Designing a minibinder against a bacterial Roadblock/LAMTOR2 domain

An exposed β-strand edge poses a double chemical problem. Its backbone amides and carbonyls need hydrogen-bond partners, and the greasy side chains beside it need cover that fits without pushing those partners apart. Here the edge belongs to a bacterial Roadblock/LAMTOR2 domain-containing protein, where it is flanked by helices and charged loops. All structures and binding outcomes below come from computation, and none has been measured.

The target sequence is MLKHLLISNDGLMIASALPTGVDEDRVGAMSAALLSLGDRAGRELARGSIDRIMIQGEKGYVIMTSSGDEAVLTIMAKPNAKLGLIFLDIKRASEALAKLI

The 82-residue starting binder is SPRRAYIIIIIVIDEDNGTMEVVYKLAADDENDPAARRRRLRVRKDDGSVVTLRPGESTRVKLPLSEGIEAAVDRISLEVEQ

Predicted structure:
Amino acid sequence: MLKHLLISNDGLMIASALPTGVDEDRVGAMSAALLSLGDRAGRELARGSIDRIMIQGEKGYVIMTSSGDEAVLTIMAKPNAKLGLIFLDIKRASEALAKLI
Amino acid sequence: SPRRAYIIIIIVIDEDNGTMEVVYKLAADDENDPAARRRRLRVRKDDGSVVTLRPGESTRVKLPLSEGIEAAVDRISLEVEQ
Repeated sequence: MLKHLLISNDGLMIASALPTGVDEDRVGAMSAALLSLGDRAGRELARGSIDRIMIQGEKGYVIMTSSGDEAVLTIMAKPNAKLGLIFLDIKRASEALAKLI
Repeated sequence: SPRRAYIIIIIVIDEDNGTMEVVYKLAADDENDPAARRRRLRVRKDDGSVVTLRPGESTRVKLPLSEGIEAAVDRISLEVEQ
């Protein structure tokens, strides 16, 4: 059941921005789960607290970060993205999220 | 323990058009939890209007990529309704 599609006119336009069969609930849940596992893996492997998780696929990147336990930020970009600029931008956004919460 | 309410922000970057599609959602582990139901996320839309999201609700904004991802955060606020 896709509640967000029924509640908002943006539901159809949101679906057009995400891959077919993927909605924001699923993206949010997958991101949160990966970040949780990544945080544990980072601590277990002596790398400290993680900054982000990146998935690199043939059609681009999914970059995930969190701000505390109250916000999840997921960035989707094409393969030709300038990752250094995106990482800097994400850092600034994450800092802004921390002040918000 | 489960989060009561949290913010989901999804940004799809379109470098070819110089834009980003931003989806905001206010989520909760249990949408029937009274504490979660009092949470609100205010979002300033690209036309200047403000939408207030309850848990389970979402909205979308298209922004110039030149404004940066931080701009997507600068247009929201998190509130608790009495």

The binder's first strand pairs with target residues Glu70 to Met76, while its helix lies against the target helix carrying Asp89, Ala93 and Leu97. Each round modifies the baseline, meaning the best design so far.

Round 1 is p.Glu57Asp/p.Glu70Val. Binder Glu57 has no steady contact, and binder Glu70 rests on target Arg92 and Ala93. Predicted binding is essentially unchanged, so the baseline stays. Valine keeps Ala93 and lets go of Arg92, which suggests that the arginine contact contributes little.

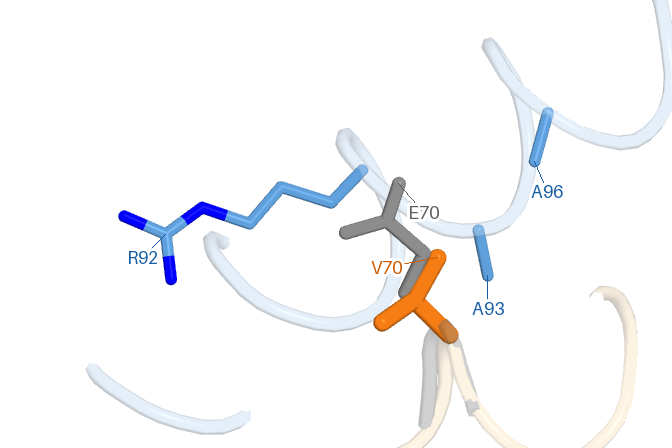
The p.Glu70Val change beside target Arg92, Ala93 and Ala96, with the old side chain gray, the new one orange and target residues blue. Each close-up shows one of several predicted models, with close polar atoms joined by dashes; only those that persist from model to model count as bonds in the text.

Round 2 is p.Ile9Trp/p.Ile11Phe/p.Lys25Arg/p.Glu70Phe. Binder Ile9 covers target Leu73 and Leu97, Ile11 covers Leu73 and Ile75, Lys25 pairs with Asp25, and Glu70 meets Arg92 and Ala93. The modelled interaction gets weaker. Strand pairing and the salt bridge survive, but Phe11 loses target Leu73 and binder Ile69 leaves target Ile75. The aromatic rings may crowd the space between strand and helix.

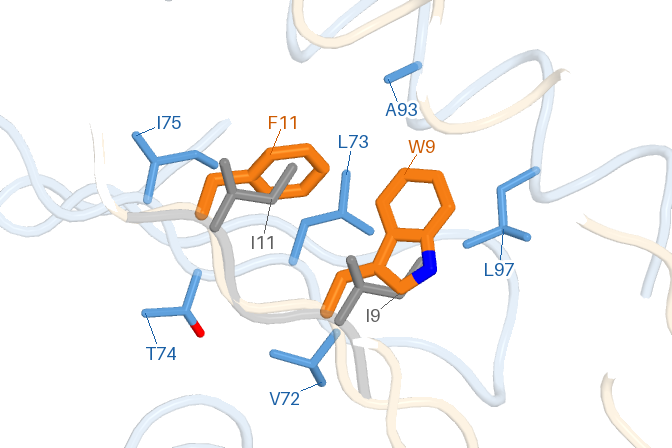
The p.Ile9Trp/p.Ile11Phe changes near target Leu73, Ile75 and Leu97.

Round 3 is p.Ile13Leu/p.Asp46Glu. Binder Ile13 ends the paired stretch against target Ile75, Ala77 and Ile86, while Asp46 sits in a loop without steady contact. Predicted binding is improved, and this becomes the baseline. Leucine has the same neighbours, and Glu46 still has no partner. Branching one carbon farther from the backbone may fit this hydrophobic patch better, though the contacts do not show why.

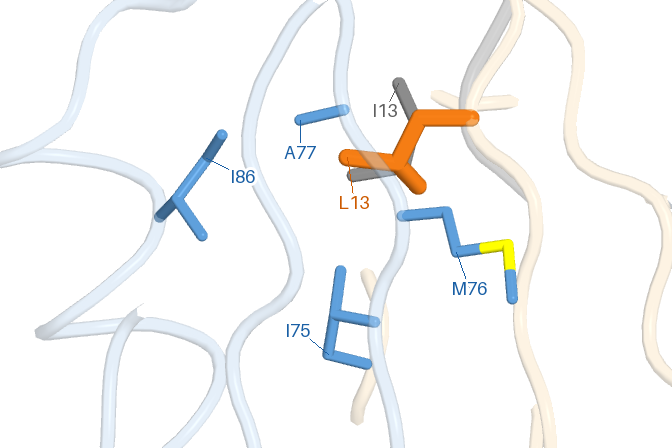
The p.Ile13Leu change among target Ile75, Met76, Ala77 and Ile86.

Round 4 is p.Ala5Leu/p.Ile10Tyr. Binder Ala5 grazes target Glu70, and Ile10, on the strand's other face, meets target Glu24 and Val27. Predicted affinity decreases sharply. Leu5 reaches target Ala32 and Glu70 to Val72, while Tyr10 trades Glu24 for Leu18 and Thr74. The added bulk finds more neighbours but plausibly fits them poorly.

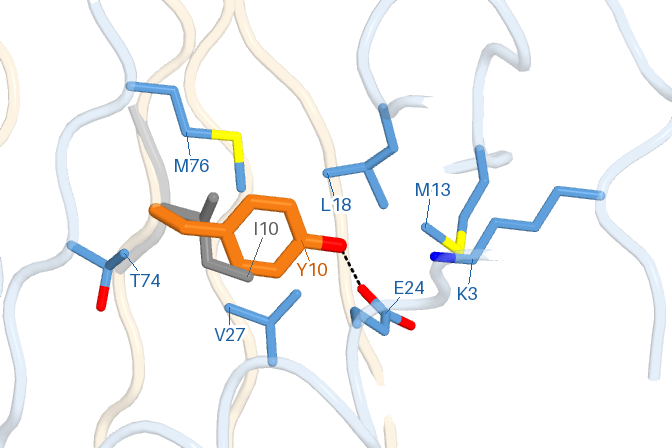
The p.Ile10Tyr change near target Leu18, Glu24, Val27 and Thr74.

Round 5 is p.Glu15Asp/p.Ser58Asn/p.Ile69Tyr/p.Glu70Val. Binder Glu15 hydrogen-bonds to the backbone of target Lys78, and Ser58 to target Glu24. In the binder helix, Ile69 touches target Ile75, Asp89 and Ala93, and Glu70 touches Asp89, Arg92 and Ala93. The calculation strongly disfavors the set and cannot place the binder reliably. Val70 was tolerated earlier, so suspicion falls on the shorter acid, the asparagine or the bulky tyrosine.

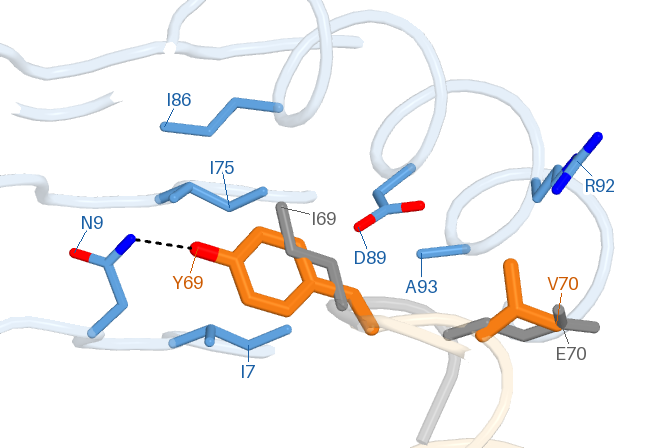
The p.Ile69Tyr/p.Glu70Val changes with target Ile75, Asp89, Arg92 and Ala93.

Round 6 is p.Pro2Ile/p.Gly56Glu, at binder positions with no steady target contact. Predicted affinity stays about level, and the baseline is retained. Ile2 now touches target Ser66, while Glu56 approaches the like-charged target Asp25. A small gain and a small repulsion may cancel, or neither may matter.

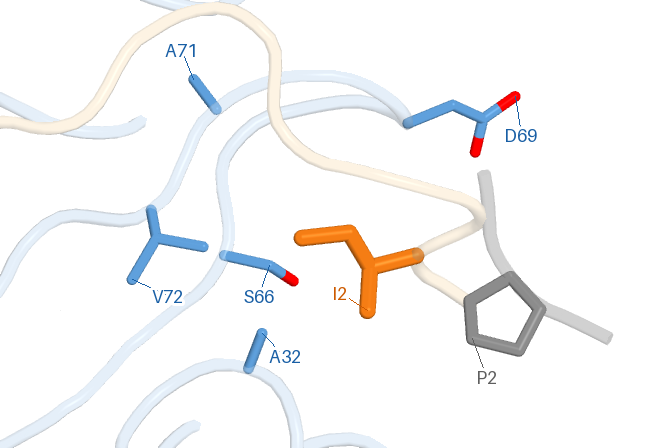
The p.Pro2Ile change near target Ala32, Ser66 and Asp69, with the old binder laid onto the new pose.

Round 7 is p.Glu15Met/p.Asp16Asn. Both binder loop acids engage target Lys78, Glu15 through the lysine's backbone and Asp16 through a salt bridge. The predicted effect is strongly negative. The neutral replacements only brush the target loop around Asn80, and binder Asp14 also loses its bridge to Lys78. The acids appear to hold this end of the strand as a group.

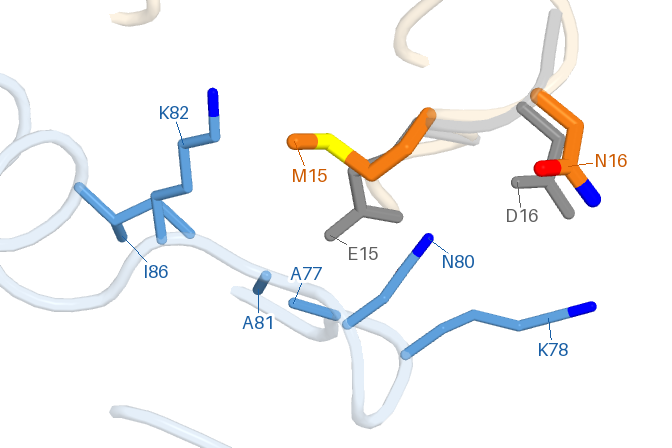
The p.Glu15Met/p.Asp16Asn changes beside target Lys78, Asn80 and Lys82.

Round 8 is p.Ile10Ala/p.Ile69Glu/p.Asp74Gln/p.Leu78Met. Binder Ile10 lies on target Glu24 and Val27, and Ile69 on Ile75, Asp89 and Ala93, whereas Asp74 and Leu78 only skim the target. Predicted binding is greatly reduced, with no dependable model of the complex. Alanine would strip away hydrophobic cover, and glutamate would put a charge between target Ile75 and the acidic Asp89. Either could be costly.

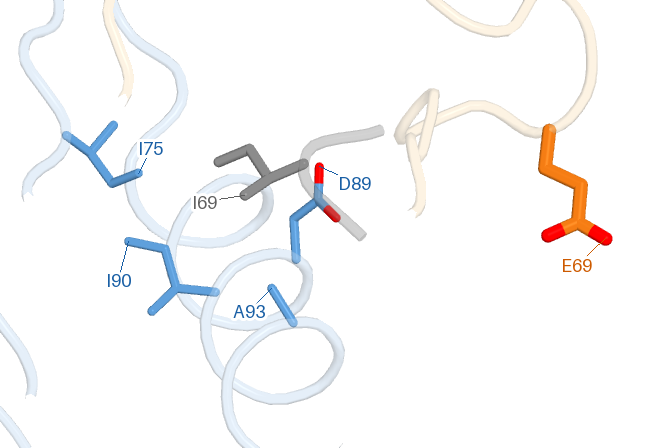
The p.Ile69Glu change near target Ile75, Asp89 and Ala93, with the variant laid onto the earlier design's pose.

Round 9 is p.Ile8Val/p.Glu31Pro/p.Thr59Val/p.Asp74Glu. Binder Ile8 sits over target Gly28, Glu31 has no steady contact, and Thr59 and Asp74 graze target Asp10 and Ala96 respectively. The modelled interaction gets stronger, and all four changes carry forward. Val8 still covers Gly28, the longer Glu74 settles on Ala96, and Pro31 and Val59 have no steady partners. A smaller side chain may let the strand sit closer to the target helix, but no single change can claim the gain.

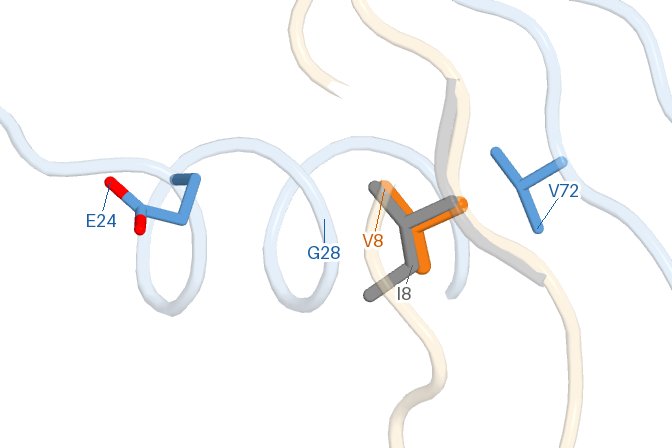
The p.Ile8Val change with target Glu24, Gly28 and Val72.

Round 10 is p.Arg4Trp/p.Ile9Leu/p.Leu13Ile/p.Asp16Glu. Binder Arg4 and Asp16 form salt bridges with target Glu70 and Lys78 respectively, Ile9 touches Leu73, and Leu13 fills the Ile75, Ala77 and Ile86 patch. Predicted affinity falls steeply. Both bridges disappear, as does that of binder Asp14, and Ile13 loses target Ala77, while Leu9 keeps its contacts. Glu16 barely reaches Lys78, hinting that side-chain length matters here as well as charge.

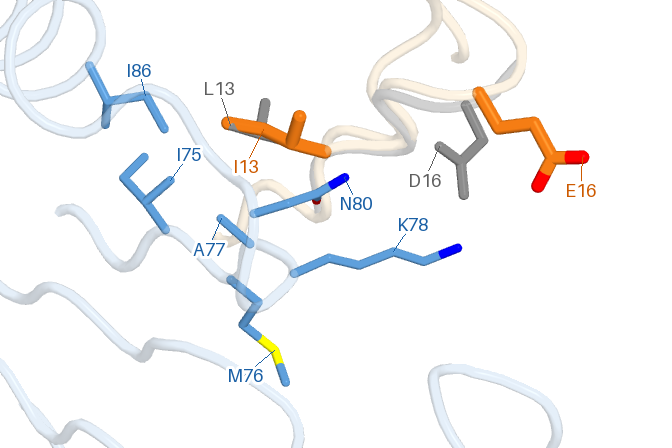
The p.Leu13Ile/p.Asp16Glu changes near target Ile75, Ala77, Lys78 and Ile86.

Round 11 is p.Leu13Tyr/p.Glu15Lys, replacing the binder leucine on that same patch and the glutamate that holds target Lys78. The modelled interaction becomes much weaker. Tyr13 keeps the patch and adds a hydrogen bond to target Asp89, but Lys15 leaves Lys78 and binder Asp14 loses its bridge. Bringing a positive charge toward target Lys78 and Lys82 is a likely cause.

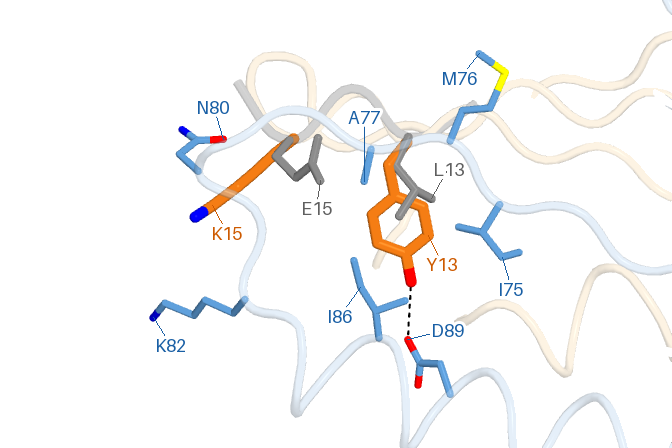
The p.Leu13Tyr/p.Glu15Lys changes with target Ile75, Lys82, Ile86 and Asp89.

Round 12 is p.Val23Trp/p.Val73Pro. Binder Val23, on the second strand, touches target Glu24, and the helical Val73 rests on target Ala93 and Leu97. Predicted binding is reduced. Trp23 adds target Leu6 and Leu18, and Pro73 adds Ala96, yet binder residues 69 and 70 lose their backbone hydrogen bonds to target Asp89. Proline, which has no amide hydrogen, probably distorts the start of the helix.

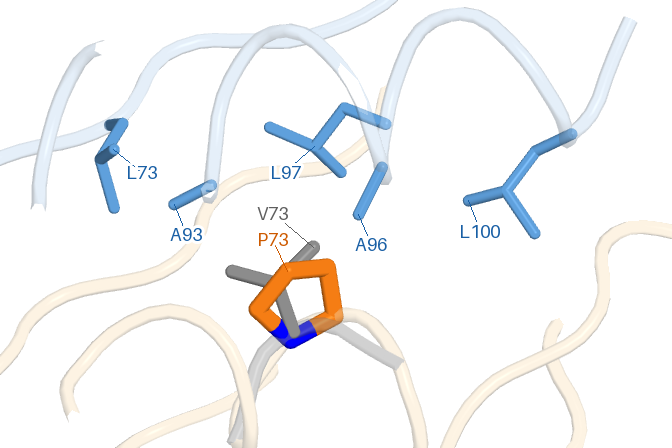
The p.Val73Pro change facing target Ala93, Ala96 and Leu97.

Round 13 is p.Val8Ile/p.Leu13Ile, returning the binder residues over target Gly28 and the Ile75, Ala77 and Ile86 patch to their starting identities. The predicted effect is negative. Both isoleucines keep the same partners, so the contacts offer no explanation. The result does suggest that at least one of Val8 and Leu13 contributes through its shape.

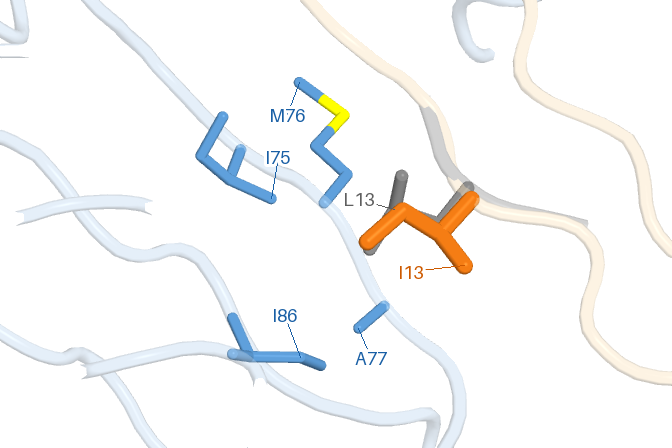
The p.Leu13Ile change among target Ile75, Met76, Ala77 and Ile86.

Round 14 is p.Glu15Phe/p.Val73Trp. Binder Glu15 holds target Lys78, and Val73 meets target Ala93 and Leu97. This pair is heavily disfavored by the calculation, and no trustworthy binding mode emerges. Phenylalanine cannot make the glutamate's side-chain hydrogen bond, and tryptophan may be too large to lie between the helices.

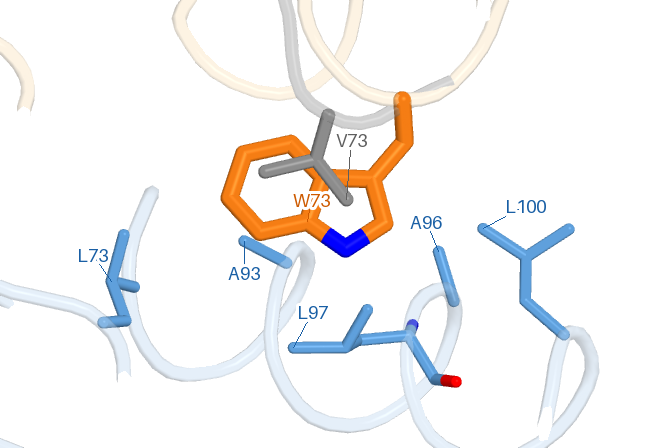
The p.Val73Trp change with target Leu73, Ala93, Leu97 and Leu100.

Round 15 is p.Asp29Asn/p.Arg60Thr. Binder Asp29 has no steady contact, while Arg60 hydrogen-bonds to target Ser16 and forms a salt bridge with Glu24. Predicted affinity increases, making this the baseline. Neither new residue has a steady target partner, but binder Ala5 and Tyr6 gain backbone hydrogen bonds to target Asp69 and Glu70, extending the pairing. Removing the long arginine may let the binder reseat, though the link is indirect and Asn29 could contribute.

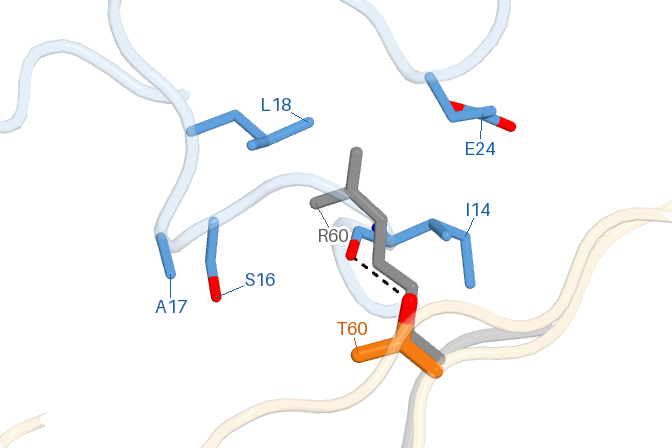
The p.Arg60Thr change near target Ser16, Ala17 and Glu24.

Round 16 is p.Ile11Tyr/p.Ile69Met. Binder Ile11 touches target Leu73, and Ile69 touches Ile75 and Asp89. The modelled interaction weakens. Both replacements reach target Ile90, but Tyr11 gives up Leu73, as phenylalanine did, and binder Ala5 loses its bond to target Asp69. Larger side chains here may shift the strand enough to loosen its far end.

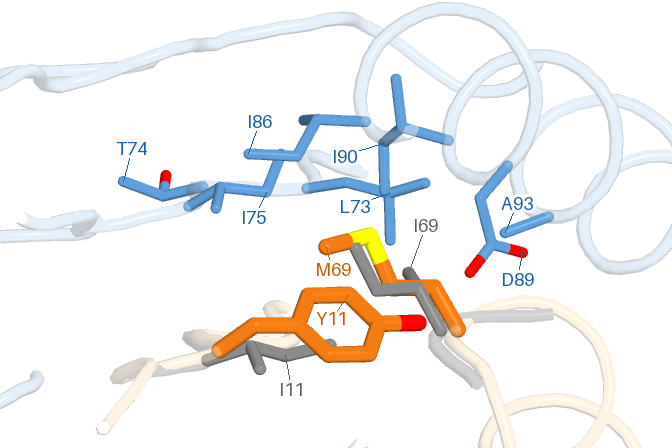
The p.Ile11Tyr/p.Ile69Met changes near target Leu73, Ile75, Asp89 and Ile90.

Round 17 is p.Pro2Thr/p.Leu13Trp. In this baseline, binder Pro2 lies on target Ala32 and Leu35, and Leu13 occupies its usual patch. Predicted affinity decreases. Thr2 has no steady contact, Trp13 loses target Ile75, and the bond from binder Ala5 goes again, although binder Glu15 picks up target Lys82. Poorer hydrophobic fit at either end could account for this.

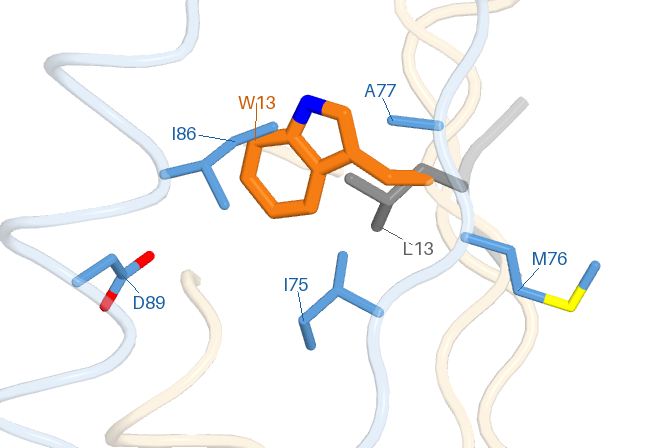
The p.Leu13Trp change with target Ile75, Ala77 and Ile86.

Round 18 is p.Ile10Phe/p.Glu21Ile/p.Lys25Arg/p.Gly68Pro. Binder Ile10 covers target Glu24 and Val27, Glu21 bonds to the Ala17 backbone, Lys25 pairs with Asp25, and Gly68 grazes Asp89. Predicted binding drops markedly. Phe10, like tyrosine before it, leaves Glu24 for target Leu18 and Thr74, and Ile21 cannot keep the hydrogen bond. Arg25 preserves the salt bridge, and Pro68 remains peripheral. An ill-fitting ring is again plausible, but it is not isolated.

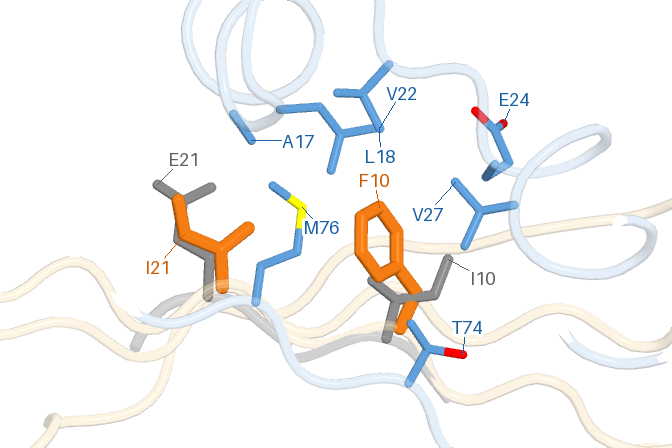
The p.Ile10Phe/p.Glu21Ile changes near target Ala17, Leu18, Glu24 and Val27.

Round 19 is p.Gly68Val/p.Val73Tyr. Binder Gly68, just before the helix, brushes target Asp89, and Val73 nestles against target Leu73, Ala93 and Leu97. The predicted effect is large and negative. Tyr73 abandons those partners and only grazes target Leu100, while binder Ala5 loses its hold. The ring probably does not fit, and Val68 may also strain the turn into the helix.

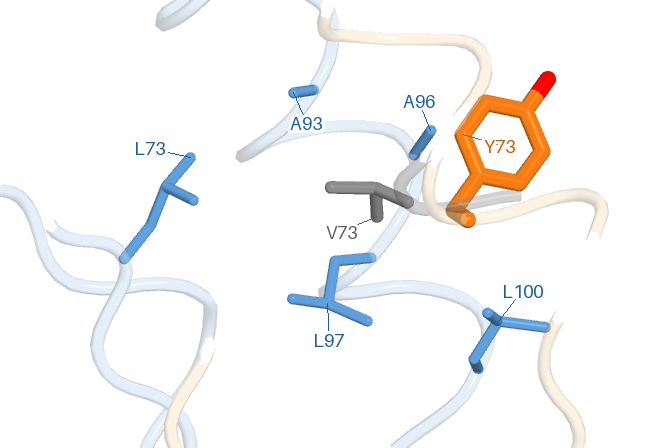
The p.Val73Tyr change with target Leu73, Ala93, Leu97 and Leu100.

The best design overall comes from round 15 and carries p.Ile8Val/p.Ile13Leu/p.Asp29Asn/p.Glu31Pro/p.Asp46Glu/p.Thr59Val/p.Arg60Thr/p.Asp74Glu. Its predicted binding is far better than that of the start, and its interface is modelled with confidence.

Its sequence is SPRRAYIVIIIVLDEDNGTMEVVYKLAANDPNDPAARRRRLRVRKEDGSVVTLRPGESVTVKLPLSEGIEAAVERISLEVEQ

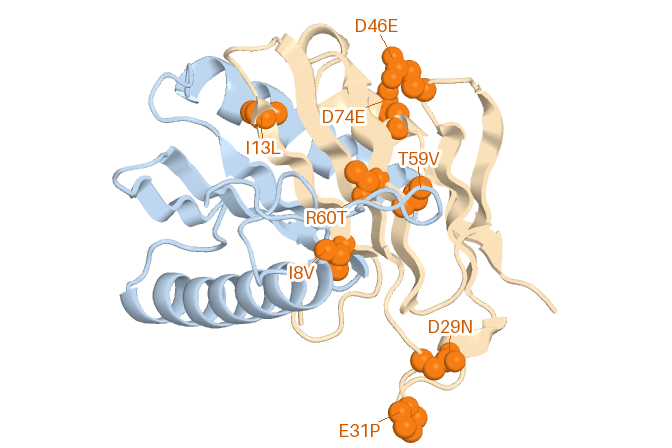
The whole final complex, with the target pale blue, the binder pale orange and side chains that differ from the start as orange spheres.

The predictions favor a binder strand paired along target Asp69 to Met76 and lined with modest aliphatic side chains. On one face, binder Ile7, Ile9, Ile11 and Leu13 cover target Ala71, Leu73, Ile75 and Ile86. On the other, Val8 sits over target Gly28 and Ile10 over Val27. The binder helix completes the seal with Ile69 on target Ile75 and a compact Val73 against target Ala93 and Leu97, while its backbone bonds to target Asp89. Beyond the strand, the calculation favors Asp14, Glu15 and Asp16 gathered around target Lys78. Binder Glu70 tolerates valine, and the salt bridge from Arg60 appears dispensable.

The predictions disfavor designs with aromatic rings at binder positions 9, 10, 11, 13 or 73, alanine at 10, an acid or a larger residue at 69, proline within the helix, or an acidic loop that is neutralized, reversed in charge or altered in side-chain length. Because every round combines changes, these preferences are inferences, firmest where several variants agree. Across them, the models favor close fit and intact backbone pairing over added bulk.